The site on this Bacteroidales protein, annotated as polyketide cyclase / dehydrase and lipid transport, posed a problem of mixed chemistry. It was rich in aliphatic side chains and prolines, but lay mostly in loops, whose polar backbone groups need hydrogen-bond partners when buried. A binder had to cover the grease without stranding those groups.

The target sequence: MSTFKSDERSISASLATVYGRLSDTEGLQRLADGIPAELKEKADIRIDGDNFTLSTPQVGDISFKVSKRVPNERIRLETTSSPLPFSIDIALSAENESETKIRVETKIELNPIIKPMISKPIQNMTDKFAEFLATIQY

The starting nanobody (VHH): QVQLVETGGGLVQAGGSLRLSCATSGFTFSANALGWYRQAPGKERELVASIFPGGAAAYADSVKGRFTISRDNAKNTISLEMNSLKPDDTAVYYCNILATSTGPKLNWGQGTQVTVSS

Computed backbone of the complex, before any changes:
């Protein structure tokens, strides 16, 4: 099990507000919008309920679902179909009543042989997703 | 039944070239990332090249610039073009899906021997 973590980032909104916006009906679209702009320009994104599929010309199709919601604490995405399965946690905590800390954690089972080839791209994706989540309007 | 059949190995002088082929059947080829692995005598099997369904490829540092992996989703095959071969490339070469921490789910094929003489 390999874990890739972003830095913590601050959001000028309460924990309940941030969690609510990310977990409601439109929340999956906001999570999908966190995909790096370079990938979005080359990819087709489909959303159906709690599932979304990212179709890319080079990597192939990756399908995700929201697999766990822990109120005001954590939202977990897991791949349902992917060339390499992985999960992403969005970890939330209160800094105070009006500020939230957010961190993204990507967990993937990596064979030691493939780990050197993909570790940096996964870390970069994890960091960019956290950066995006910190910049959206809550 | 899953089958992985490697061909194209042989004896070649240092600096030479070979092209390996892997015919696959019995699983959903187009949905999987695949790779070429090699195992030298007394060493562990190592991944040297990988390719995703859409064609994105990655290489171990030891073969980067010399080896090229490709896939043909219509024929359910992957290939490895090996140029500028070195004696250190001597190994049995195998194809498989990319392994996870739980190990590959497919049985290994017989592999194909590549021998690079000085």
């Amino acid at each position: 099990m390999s874990t890739f973590k972003s830095d913590e980032r601050s959001i000028s909104a309460s924990l309940a507000t941030v969690y609510g916006r990310l977990s409601d009906t439109e929340g999956l679209q906001r999570l999908a919008d966190g995909i790096p702009a370079e990938l979005k320009e080359k990819a087709d994104i489909r959303i159906d309920g709690d599932n979304f599929t990212l179709s890319t010309p080079q990597v192939g199709d990756i399908s995700f679902k929201v697999s766990k919601r822990v109120p005001n604490e954590r939202i977990r995405l897991e791949t349902t179909s992917s060339p390499l399965p992985f999960s992403i946690d969005i970890a939330l905590s209160a800094e105070n009543e009006s500020e939230t800390k957010i961190r993204v954690e990507t967990k993937i089972e990596l064979n030691p042989i493939i780990k050197p080839m993909i570790s940096k791209p996964i870390q970069n994706m994890t960091d960019k997703f956290a950066e995006f989540l910190a910049t959206i309007q809550y | 039944q899953v089958q992985l059949v490697e061909t194209g190995g042989g004896l070649v002088q240092a600096g030479g070239s070979l092209r390996l082929s892997c015919a696959t059947s019995g699983f959903t080829f187009s949905a999987n990332a695949l790779g070429w692995y090699r195992q030298a005598p007394g060493k562990e099997r190592e991944l040297v090249a990988s390719i995703f369904p859409g064609g994105a490829a990655a290489y171990a540092d030891s073969v980067k610039g010399r080896f090229t992996i490709s896939r043909d989703n219509a024929k359910n095959t992957i290939s490895l073009e090996m140029n500028s071969l070195k004696p250190d490339d001597t190994a049995v070469y195998y194809c498989n899906i990319l392994a996870t921490s739980t190990g590959p789910k497919l049985n290994w094929g017989q592999g194909t021997q590549v021998t690079v003489s000085s």

All structures and binding effects here were computed, so they are plausible guesses rather than measurements. Numbering is sequential along each chain, not by an antibody scheme. Every substitution was made in the binder, and each variant was built on and compared with the incumbent, the best design so far.

## Variant 1: methionines and histidines

The substitutions were P to M at position 53, A to H at 56, Y to M at 59 and S to H at 101. P53 had rested on target P83, A56 had grazed target Q58, Y59 had lacked a steady partner, and S101 had hydrogen-bonded to target E109. Predicted binding was weaker. No reliable pose emerged, leaving the cause unresolved.

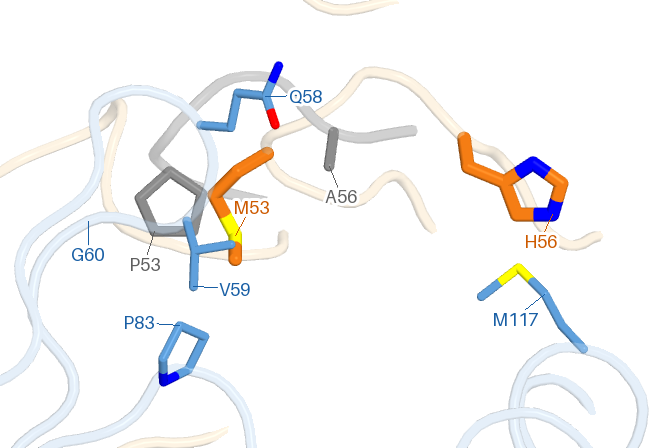
P to M at 53 and A to H at 56 near target Q58 and P83, with old side chains gray, new ones orange and target residues blue. Here and below, any dashes link polar atoms that lie close in one sampled model; the discussion ignores those that don't recur across predictions.

## Variant 2: polar residues in CDR2

P to D at position 53 came with G to S at 54. The proline had lain against target P83, while the glycine had shared a backbone hydrogen bond with target Q58. The pair was predicted to impair binding. The complex could not be modelled confidently, though a carboxylate would plausibly be a poor neighbour for a nonpolar proline ring.

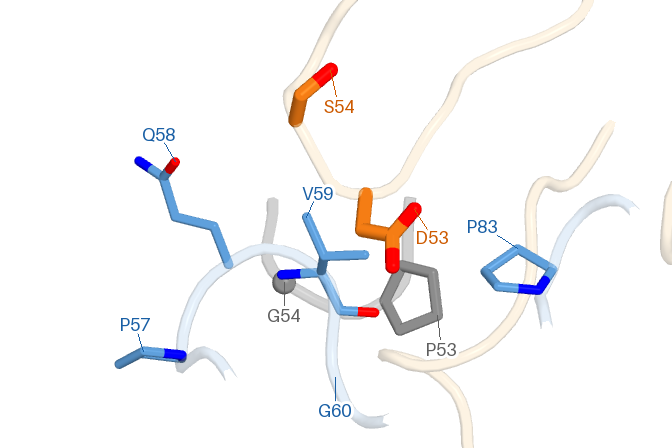
P to D at 53 and G to S at 54, with target P57 to G60 and P83.

## Variant 3: an indole at 53

Here P to W at position 53 accompanied G to S at 54, replacing the same partners of target P83 and Q58. Predicted affinity fell, and the binding geometry was uncertain. With both aspartate and tryptophan faring poorly, the shared loss of the proline-glycine pair, which often shapes a turn, became a reasonable suspect.

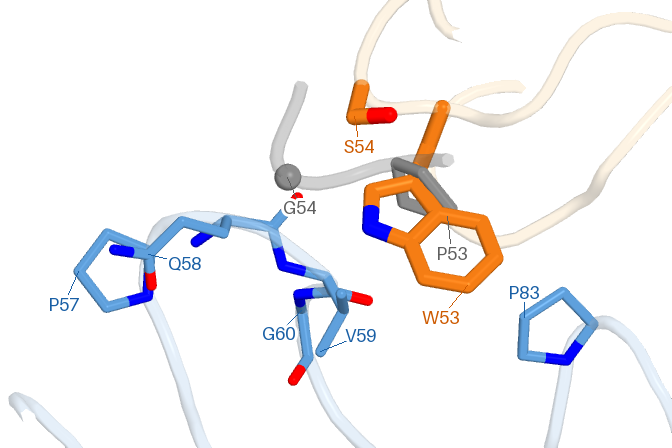
P to W at 53 and G to S at 54 beside target Q58, V59 and P83.

## Variant 4: two rings in CDR2

This variant combined P to H at position 53 with A to W at 58, where the old residues had met target P83 and M117, respectively. Binding was predicted to weaken. There was no trustworthy pose, so either an altered turn or excess bulk against the target helix could have been responsible.

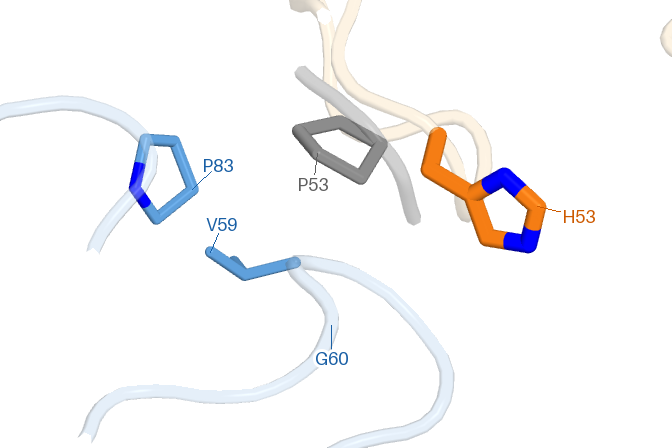
P to H at 53, with target V59, G60 and P83.

## Variant 5: all three loops

The changes were A to L at position 33, S to K at 50, G to A at 55 and A to L at 99. S50 had made no steady contact, while A33, G55 and A99 had brushed target P83, Q58 and N111, respectively. The set lowered predicted affinity and gave no dependable pose. Every side chain grew, so crowding was one possible cause.

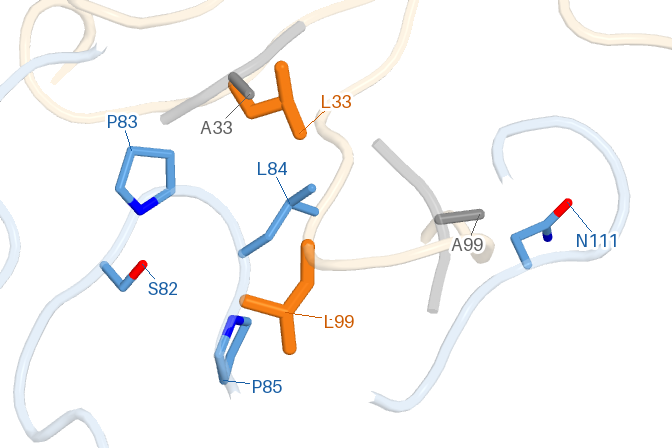
A to L at 99 and at 33, laid onto the incumbent's pose near target P83, L84 and N111.

## Variant 6: the paired glycines

G to I at position 54 and G to D at 55 replaced two neighbours of target Q58, the first bonded to its backbone and the second only skimming it. Predicted binding weakened, with no convincing placement of the binder. Position 54 may have needed backbone angles that a branched residue adopts poorly, although the new charge could also have mattered.

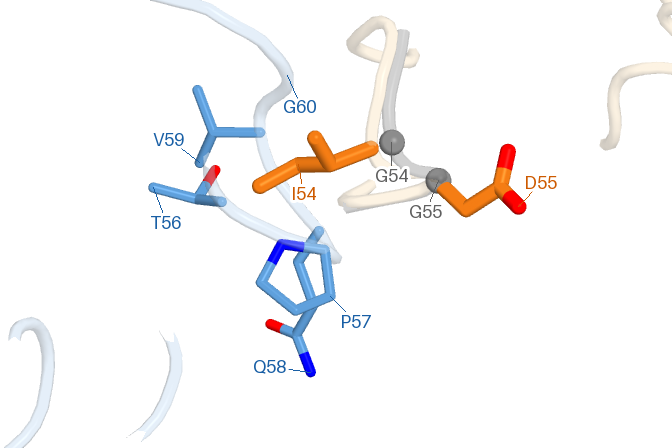
G to I at 54 and G to D at 55, laid onto the incumbent's pose beside target T56 to G60.

## Variant 7: threonine and proline

G to T at position 55 was paired with T to P at 102. G55 had lightly touched target Q58, and T102 had had no consistent partner. Predicted affinity rose, and this variant became the incumbent.

T55 made backbone hydrogen bonds with target P57 and Q58, while P102 grazed target E109. Binder L47 gained packing against target M117, and binder A99 a backbone hydrogen bond to target N111. In exchange, G54 lost its bond to target Q58, and L98 its packing on target L84. Better backbone pairing or a stiffer CDR3 could have explained the gain, but neither substitution was tested alone.

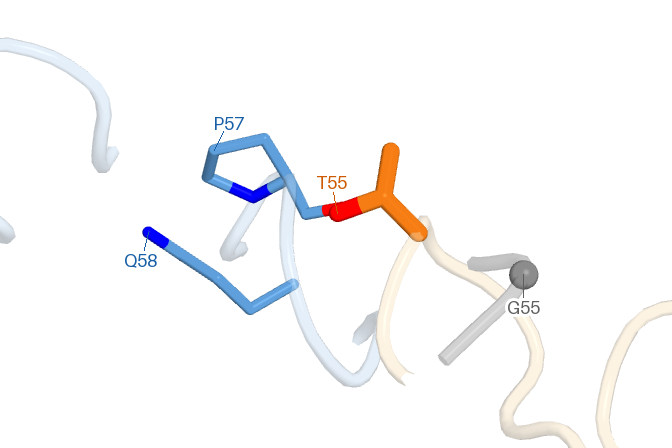
G to T at 55, with target P57 and Q58.

## Variant 8: two alanines replaced

The substitutions were A to I at position 31, which had just reached target P83, and A to L at 58, which had sat against target M117. Predicted binding was far stronger, and both were carried forward.

I31 remained marginal, whereas L58 spanned target M117 and P121. Covering more of that hydrophobic helix seemed the likelier explanation, although a contribution from I31 could not be excluded. In this new incumbent, binder L98 again lay against target L84.

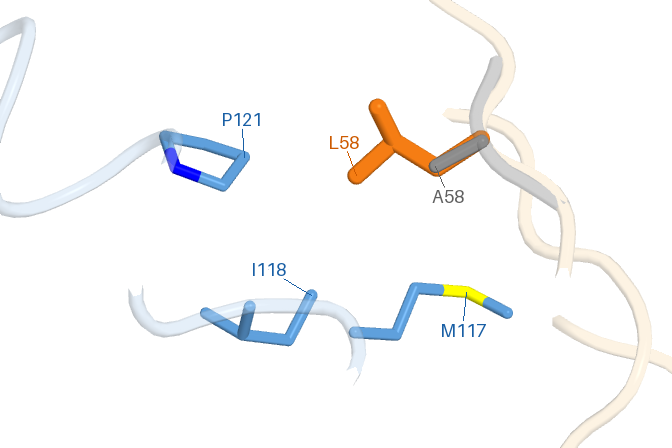
A to L at 58 beside target M117, I118 and P121.

## Variant 9: glycines in two loops

T to G at position 55 came with P to G at 104. T55 had hydrogen-bonded to the backbone of target P57 and Q58; P104 had made no lasting contact. Predicted affinity was essentially unchanged, and the incumbent stayed.

G55 kept the bond to target Q58, and G54 regained its own. Binder P102 settled against target E109, while P53 lost contact with target V59. These exchanges apparently balanced, suggesting that the threonine was dispensable.

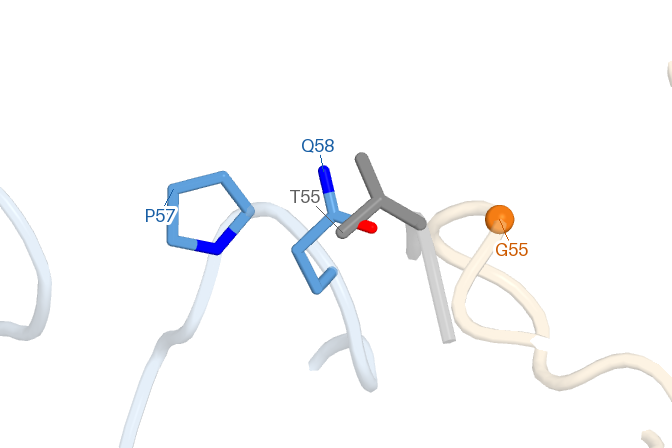
T to G at 55, with target P57 and Q58.

## Variant 10: proline and phenylalanine

This variant carried G to P at position 54 and L to F at 98. The glycine had skirted target P57 to G60, and the leucine had pressed on target L84. Predicted affinity fell sharply, and no pose was credible. Proline could have distorted the turn, phenylalanine could have crowded the interface, or both.

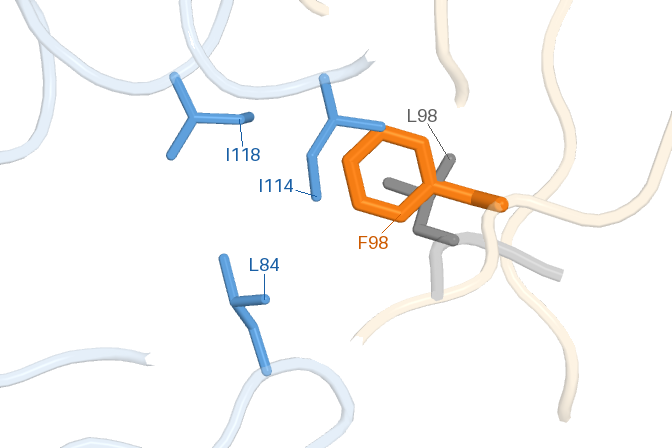
L to F at 98 near target L84, I114 and I118.

## Variant 11: relocating an aromatic ring

The substitutions were I to V at position 31, A to W at 33, F to P at 52 and A to L at 56. I31 and A33 had brushed target P83, F52 had covered target V59, P83 and L84, and A56 had both packed against and backbone-bonded to target Q58. Predicted binding held about level, so none was retained.

V31 stayed peripheral and P52 kept only target V59, but W33 covered target P83, L84 and I118, probably standing in for the lost phenyl ring. L56 added target V59 as P53 left it and bonded to the backbone of target G60. Binder L98 also reached target I114 and I118.

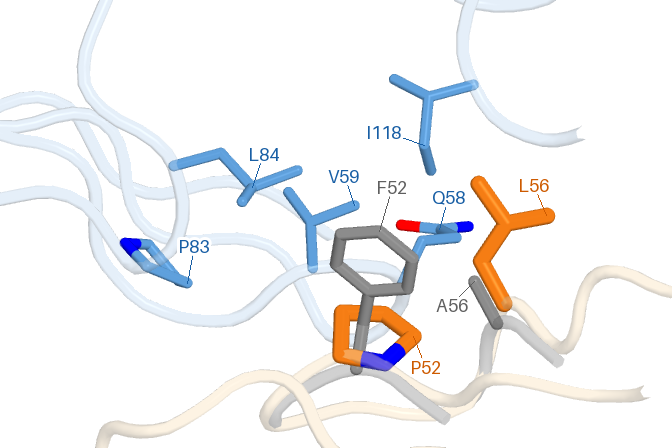
F to P at 52 and A to L at 56, with target Q58, V59, P83 and L84.

## Variant 12: neighbours in CDR3

L to F at position 98 was joined by A to D at 99. L98 had contacted target L84, and the A99 backbone had bonded to target N111. Together they were predicted to impair binding severely.

Yet F98 engaged target L84, I114 and I118, and D99 kept the backbone bond. Binder T55 lost a bond to target P57 while G54 gained one to target Q58. These contacts did not explain so large a drop; strained aromatic packing or a partly buried charge might have.

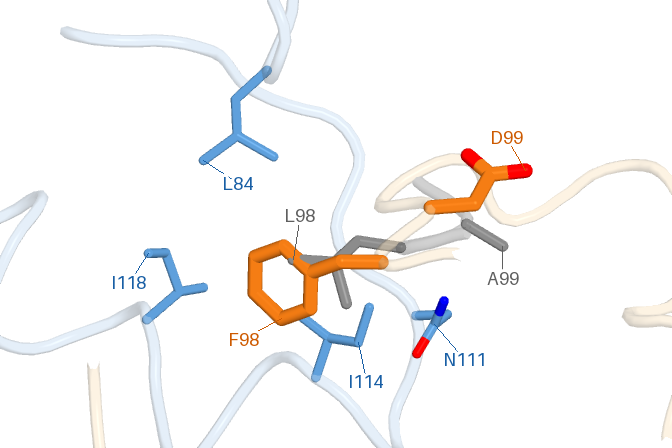
L to F at 98 and A to D at 99 among target L84, N111, I114 and I118.

## Variant 13: one proline in, one out

The changes were A to L at position 33, G to P at 54, S to N at 101 and P to L at 102. The first three had made only glancing contacts: A33 with target P83, G54 with target P57 to G60, and S101 with target E109 and N111. P102 had leaned on target N111. Predicted binding was much weaker.

The binder shifted, placing P54 against target P36, E38, L39 and M125. L33 met target V59, L102 met target N111 and I113, and N101 found no steady partner. Binder F52 traded target V59 and P83 for I118 and P121, and P53 also left target P83. A reshaped CDR2 turn was a plausible cause.

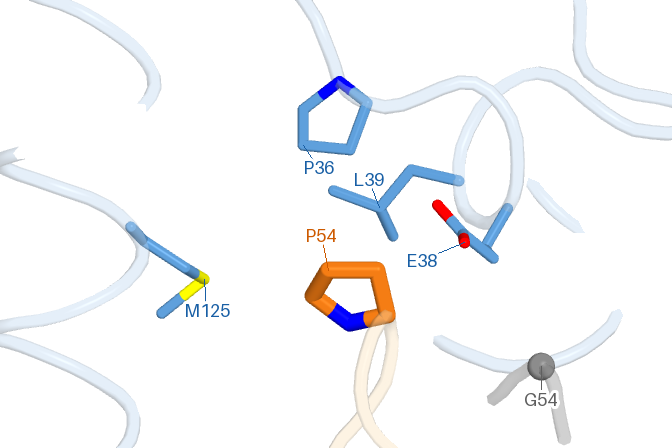
G to P at 54, with the old binder laid onto the new pose near target P36, E38, L39 and M125.

## Variant 14: smaller side chains

T to S at position 55 and S to G at 101 trimmed one residue bonded to target P57 and Q58 and another grazing target E109 and N111. Predicted affinity hardly moved, and the incumbent remained. S55 kept the backbone bond to target Q58, and G101 still brushed target E109. The bonds to target P57 thus appeared to matter little.

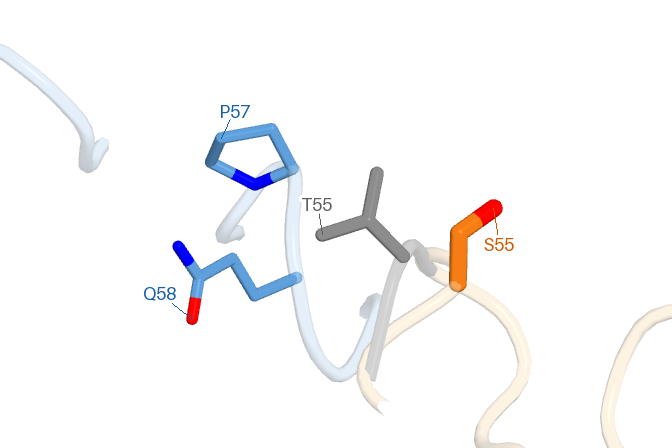
T to S at 55 beside target P57 and Q58.

## Variant 15: hydrophobes and hydroxyls

The substitutions were L to M at position 34, A to L at 56, T to S at 100 and S to Y at 101. L34 had lacked a steady contact, and A56 had engaged target Q58 through packing and a backbone bond. T100 had rested on target L84 and E109, and S101 had skimmed target E109 and N111. The combination was predicted to improve binding and became the incumbent.

L56 preserved both interactions with target Q58 and added V59. S100 stayed against target E109 and formed a backbone hydrogen bond with target N111, while L98 gained target I114. M34 and Y101 added no contacts. Positions 56 and 100 therefore offered the readiest explanation, though neither was isolated, and L56 had also appeared in the neutral variant 11.

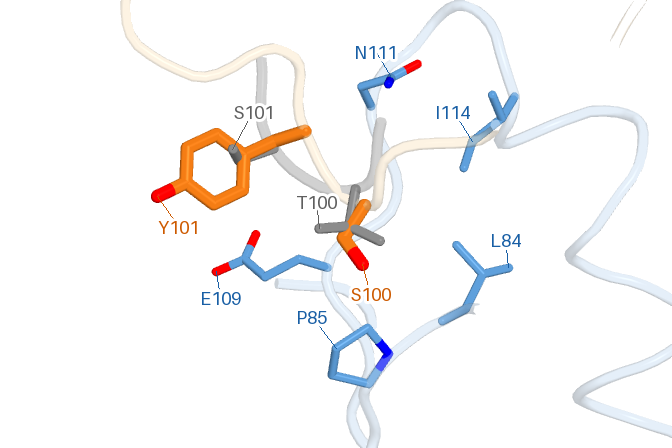
T to S at 100 and S to Y at 101 near target L84, E109 and N111.

## What the predictions favored

Variant 15 was the best design overall, carrying the substitutions of variants 7, 8 and 15. Its interface was modelled confidently, and its predicted binding was far stronger than that of the start.

Its sequence: QVQLVETGGGLVQAGGSLRLSCATSGFTFSINAMGWYRQAPGKERELVASIFPGTLALYADSVKGRFTISRDNAKNTISLEMNSLKPDDTAVYYCNILASYPGPKLNWGQGTQVTVSS

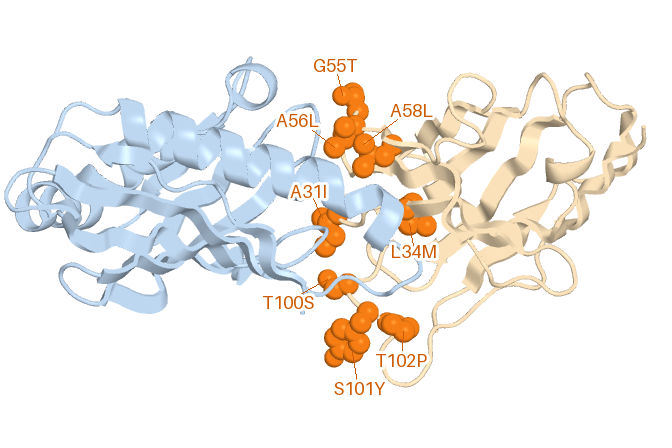
The final complex, with the target pale blue, the binder pale orange and side chains that differ from the start as orange spheres.

The predictions favored broad hydrophobic coverage. Binder F52 and P53 covered the patch around target V59 and P83, with L56 also reaching V59. Leucine at 58 spanned target M117 and P121, while Y37, L47 and L98 between them covered target I113 and I114. An aromatic ring near target P83 and L84 seemed useful, whether supplied from position 52 or 33.

They also favored backbone hydrogen bonds to two target loops, from binder positions 55 and 56 to target Q58, and from 99 and 100 to target N111. Threonine, serine or glycine served at 55, and the best design had small residues at 99 and 100 and proline at 102. Position 101 tolerated both glycine and tyrosine.

The changes to avoid were replacing P53 or G54, putting phenylalanine at 98, and putting leucine or aspartate at 99. Every variant with one of these had weaker predicted binding, although each carried other substitutions too.